# Substitutions in a minibinder against a DUF2147 protein

A surface that mixes tryptophans with charged side chains and exposed loop backbone poses a chemical problem: a binder has to cover the nonpolar rings without leaving the neighbouring polar groups cut off from both water and partners. Here that surface belonged to a DUF2147 domain-containing protein from Pseudomonadota, and the binder was a helical miniprotein of 77 residues. All structures and binding effects were computational predictions, with nothing measured by experiment.

Target sequence: MSQPAVPQGVWLMDGRVAVQIFECEGLMCGRVVWLRVPRDPQGQFNLDKKNPVPALRRRKLCGLTILWGLRPTGSNHWVDGWFYNPDDGKSYSVKADLQSDDVIVARIYAGVPIFGRTKTLARVAHETSDGWC

Starting binder: QREEEALRYYYAEFLREARRKRSAIDRLARSGSPEDRARADRYLEFFALMKVQFRQNPSNAERIYRQFRAFFDRLEA

This is the structural model for those sequences.
């Protein structure tokens, strides 16, 4: 039985970051490909400064994998993934549902899902504004 | 305590398996194939992500280890 295809493409979350979704060894992953604010006030690229691993703090936010390891459990459902949030340097559990060809609904949570947050990701056309990695 | 013992066990197993897989990653990285080199880069990125997970979510050590294995079992050592 073939595994469900991941919803490849570029997806906007919160109007602040676009994530390229791709298949990673049979799972769903996502890397940053656009940031509304890619640079600090001094004009330098924003870095992963809050990362708990000191050696990783020099990485640019552009290109960073922030969704990873979501396992398919049905036609349009992925579970048991992680969302890394560079704003606080913490990882959260994530599950996602493909609601339509252009809408993903993700549940991001730290413990039980009921205390989490729901994010809607909208498929976007490429190169519609500045900020592309 | 019980969570600390589980973390210690699964992190030790993670390091052991990561070491076993590192030679295969290195072979991909030295390949003349751009596809193989890209795959090697992806595995290295995922090693970094797994270290973050163990550090940030120690109470989920077994889950993290199982996800590591599901990812990396596709790569022959």

In the starting model, binder helices 2 and 3 formed most of the interface. Binder F46, L49, M50 and F71 surrounded target W68, while binder Q53, N57, R63, I64 and Q67 gathered around target W82. Salt bridges joined binder R39 to target E25 and binder E45 to target R59. Each mutant was made from and compared with the parent, meaning the best design at that point.

## Q53M

Q53M, in helix 2, was predicted to be tolerated, with no clear benefit, and was not kept. The glutamine had rested on target W82 and hydrogen-bonded to target S91. Methionine touched both but made no such bond, suggesting that the bond was dispensable or that packing compensated for it.

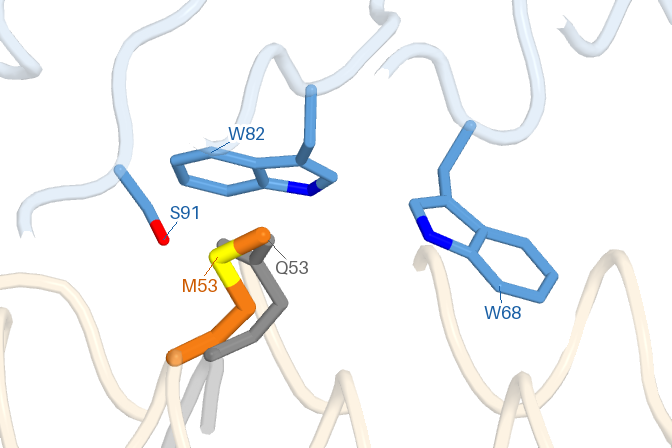
Q53M beside target W68, W82 and S91, with the old side chain in gray, the new one in orange and target residues in blue. These views use one predicted model apiece and draw its polar contacts as dashes; some don't hold up in repeat predictions, and the text doesn't count them.

## Y11G and R55K

Combining Y11G with R55K left predicted binding about level, and the parent stayed. Position 11, in helix 1, had no lasting contact with the target as either residue. In helix 2, lysine preserved the arginine's hydrogen bond to the backbone of target P52, as one long, cationic donor can often do for another.

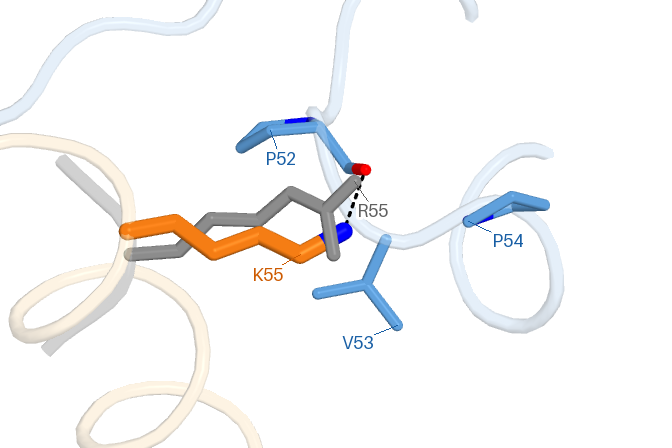
R55K near target P52, V53 and P54.

## A38E and F71T

The calculation was indifferent to A38E with F71T, and neither was adopted. In helix 2, E38 formed a salt bridge with target R31, where alanine had made no stable contact. In helix 3, F71 had covered target C24, E25, L27 and W68, whereas threonine reached only E25. Binder Q67 also gained contacts with target W68 and G69. The changes may have offset each other, or each may have mattered little.

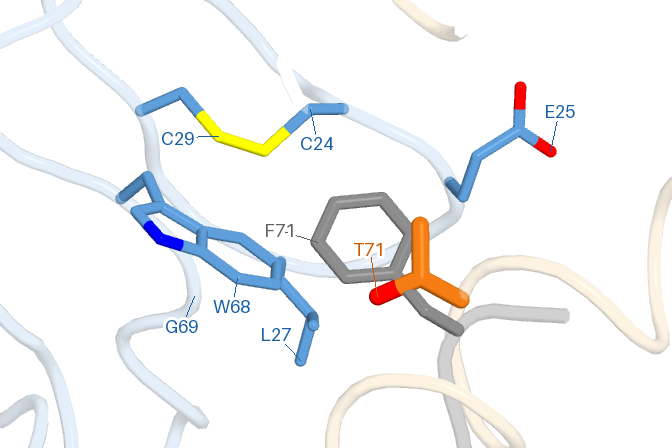
F71T among target C24, E25, L27, C29, W68 and G69.

## A48E

The A48E mutant was expected to be a stronger binder and became the parent. The alanine, in helix 2, had leaned on target L56, yet the glutamate had no consistent partner, so its own contacts did not explain the gain. Elsewhere, binder M50 moved from target W68 to W82, binder E45 shifted its packing from target T65 to W68, and binder R39 settled against target E25. The benefit may have been indirect.

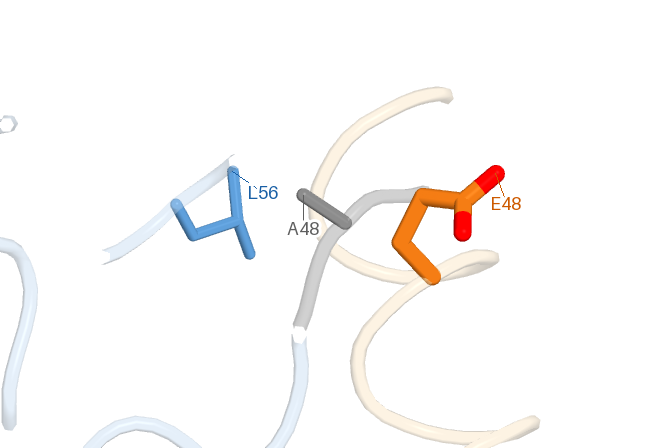
A48E next to target L56.

## F46H

F46H, in helix 2, gave a predicted loss and was dropped. Both rings lay against target W68. Histidine is smaller and more polar than phenylalanine, which probably made it a poorer cover for the indole.

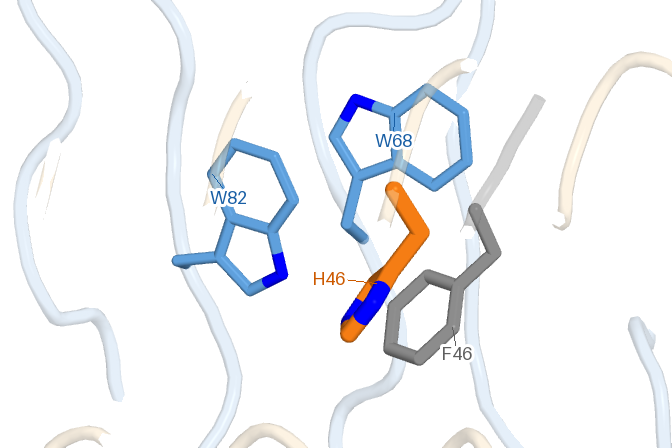
F46H with target W68 and W82.

## F71G

Substituting glycine for F71 was predicted to be severely damaging, so the parent stood. The phenylalanine had contacted target C24, E25 and L27, but the mutant could not be placed reliably on the target. Glycine removes the side chain and tends to destabilize helices. Since threonine had been tolerated here, albeit alongside A38E, a weakened helix 3 was a plausible cause beyond the missing ring.

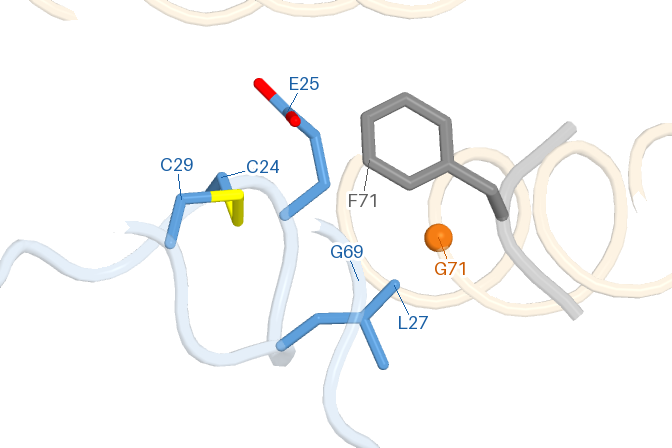
F71G and target C24, E25, L27, C29 and G69.

## Q53A

Q53A was essentially neutral in the calculation and was not retained. Alanine gave up the hydrogen bond to target S91 but still touched target W82, and binder F46 and L49 picked up contacts with target W82 and Y84, respectively. Even a very small side chain appeared sufficient.

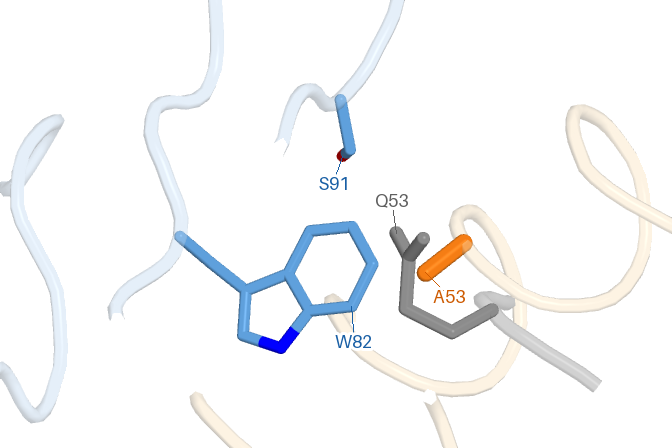
Q53A beside target W82 and S91.

## Q53V

Q53V likewise brought neither a predicted gain nor a loss, leaving the parent in place. Valine stayed against target W82 without the bond to target S91. Together with methionine and alanine, it suggested that this bond contributed little on balance, perhaps because water could satisfy the same groups.

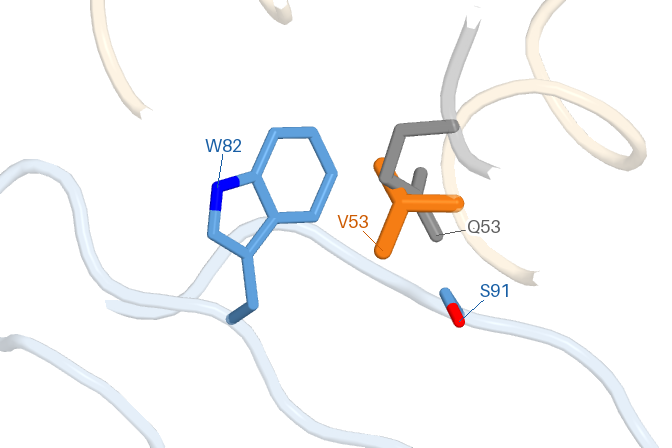
Q53V beside target W82 and S91.

## R39N

R39N, in helix 2, was strongly disfavored by the calculation and was discarded. Arginine had lain along target E25 and formed a salt bridge with it. Asparagine is shorter and uncharged, so loss of that pairing was the likely cause, although the mutant's placement was too uncertain to show its contacts.

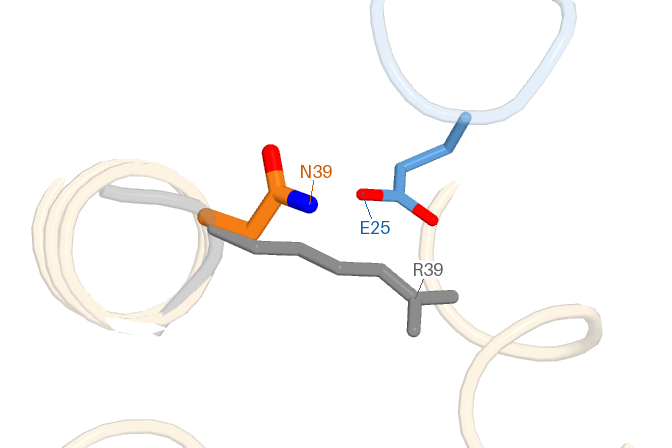
R39N near target E25, with the mutant overlaid on the parent's pose.

## Q56E

With Q56E, the design was expected to be a weaker binder, and glutamine stayed. This helix 2 residue had only grazed target P52, G89, K90 and S91, and glutamate brushed P52 alone. It formed no salt bridge with target K90. Such faint contacts explained little, though an acid may have been unwelcome near backbone carbonyls.

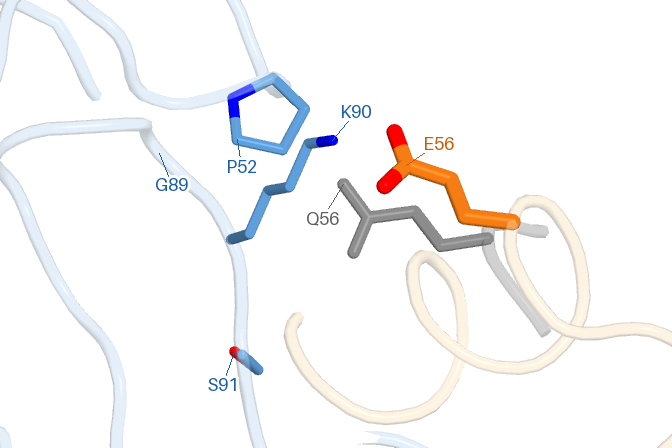
Q56E with target P52, G89, K90 and S91.

## R74K

R74K, in helix 3, was predicted to be tolerated but did not displace the parent. Arginine had touched target E25 and L27 and donated a hydrogen bond to the E25 backbone. Lysine kept only the packing against E25, so a long, positive side chain seemed to be enough.

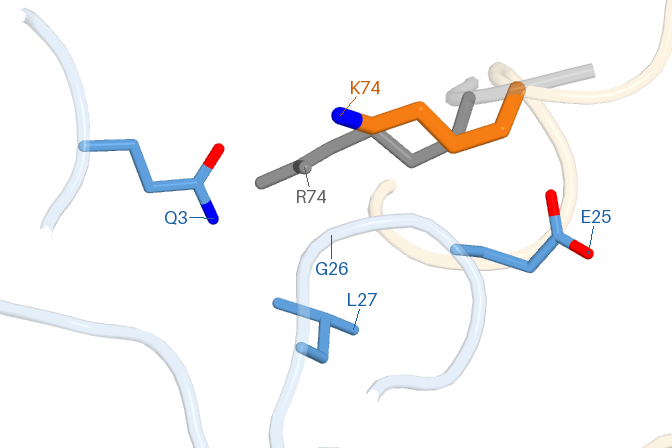
R74K near target Q3, E25, G26 and L27.

## F46I

The calculation disfavored F46I, and phenylalanine remained. Isoleucine still met target W68, but packing was lost between binder M50 and target W82, and between binder R39 and target E25. New hydrogen bonds from binder E45 to target T65 evidently did not compensate. Read with F46H, this suggested a preference for a side chain that was both aromatic and nonpolar.

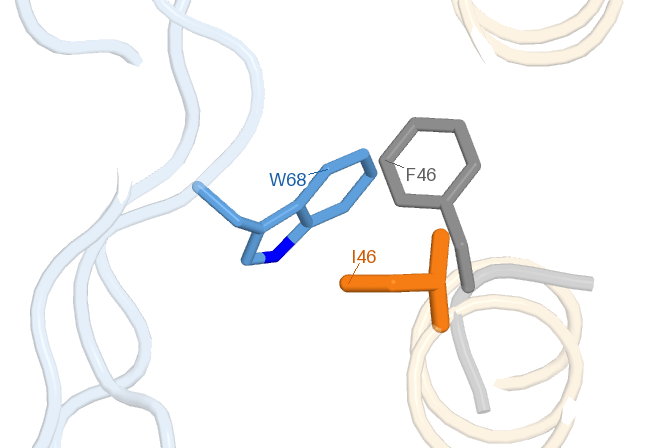
F46I against target W68.

## I64V and Q67N

A predicted loss followed I64V with Q67N, and the pair was set aside. Both shortened helix 3 side chains that had lain on target W82. Valine scarcely reached the ring, while asparagine touched target D80 and W82 but lacked the glutamine's hydrogen bonds to them. Looser packing, missing bonds or both could have been responsible.

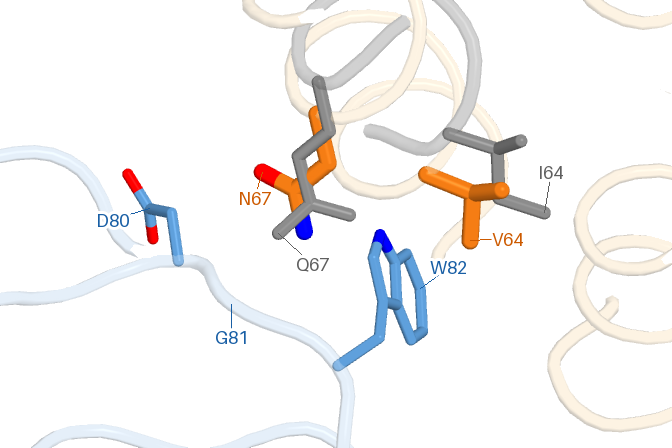
I64V and Q67N beside target D80, G81 and W82.

## E45S and M50R

E45S with M50R, both in helix 2, produced a large predicted loss and went no further. In the parent, E45 had paired with target R59 and touched target W68, while M50 had rested on target W82. No dependable model of the mutant complex emerged. Removing the salt bridge or putting a charge near the tryptophans could each have been costly, and the two were not separated.

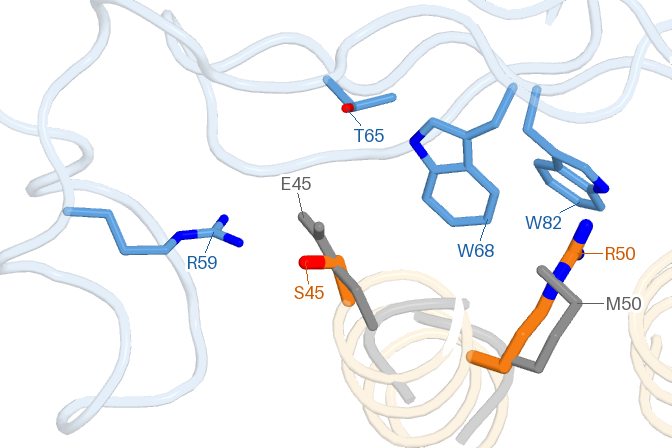
E45S and M50R with target R59, T65, W68 and W82.

## N60Q and F71L

Together, N60Q and F71L were predicted to be highly advantageous, and this mutant became the parent. In the binder loop, N60 had made no persistent contact, whereas the longer glutamine reached target W82. Leucine at position 71 kept contact with target E25 but gave up target C24 and L27. The binder also shifted on the target, and its F46 now met target C24 and E25. The smaller leucine may have permitted this reseating, but neither substitution could be credited alone.

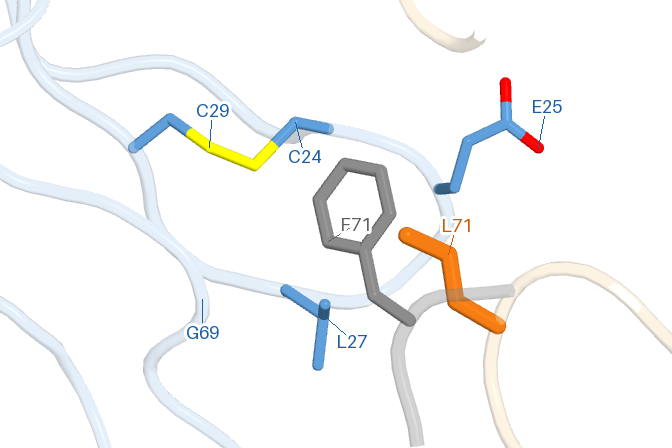
F71L among target C24, E25, L27, C29 and G69.

## M50Y

M50Y was favored by the calculation and was kept. In the shifted parent, methionine lay against target W68, and tyrosine took over that contact, plausibly offering the indole a broader, more rigid surface. Binder R42, F46 and L49 gained packing against target E25, L27 and T65, respectively, although hydrogen bonds from binder Y43 to target E25 and from binder Q56 to target G89 disappeared.

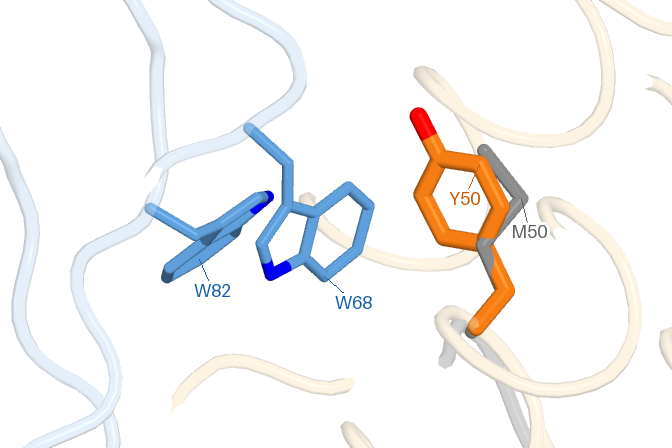
M50Y with target W68 and W82.

## The final design

The best design carried A48E, M50Y, N60Q and F71L. It was expected to be a much stronger binder than the starting design, and its interface was modelled with confidence.

Final binder: QREEEALRYYYAEFLREARRKRSAIDRLARSGSPEDRARADRYLEFFELYKVQFRQNPSQAERIYRQFRALFDRLEA

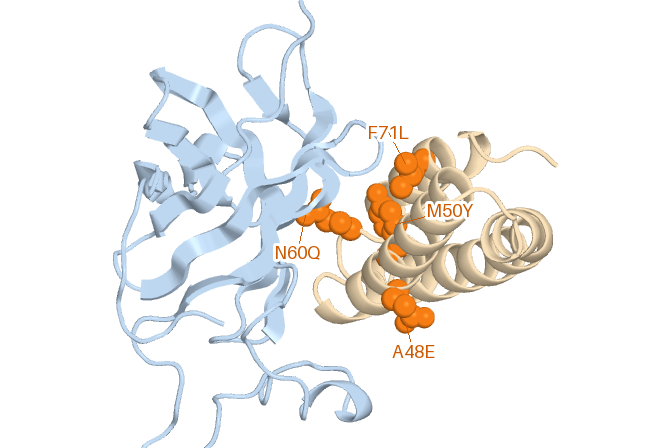
The whole final complex, with the target in pale blue, the binder in pale orange and side chains that differ from the start as orange spheres.

## What the predictions favored against this target

Around target W68, the predictions favored large, mostly nonpolar side chains, supplied by binder F46, L49 and Y50. Phenylalanine did better than histidine or isoleucine at 46, and tyrosine better than methionine at 50. Around target W82, they favored packing combined with hydrogen bonds, from binder Q60, R63, I64 and Q67. At target E25, they favored the long, positive side chain of binder R39, which R42 joined in a salt bridge in the final model.

Glutamate was preferred to alanine at binder position 48, for unclear reasons, and neutral glutamine to glutamate at 56. Position 53 accepted varied side chains, and 55 and 74 accepted lysine. Position 71 did not appear to need a ring, and its leucine made no steady contact in the final model.

The changes to avoid, according to the predictions, were asparagine at 39, glycine at 71, loss of the nonpolar ring at 46, an acid at 56, shortening 64 and 67 together, and combining E45S with M50R.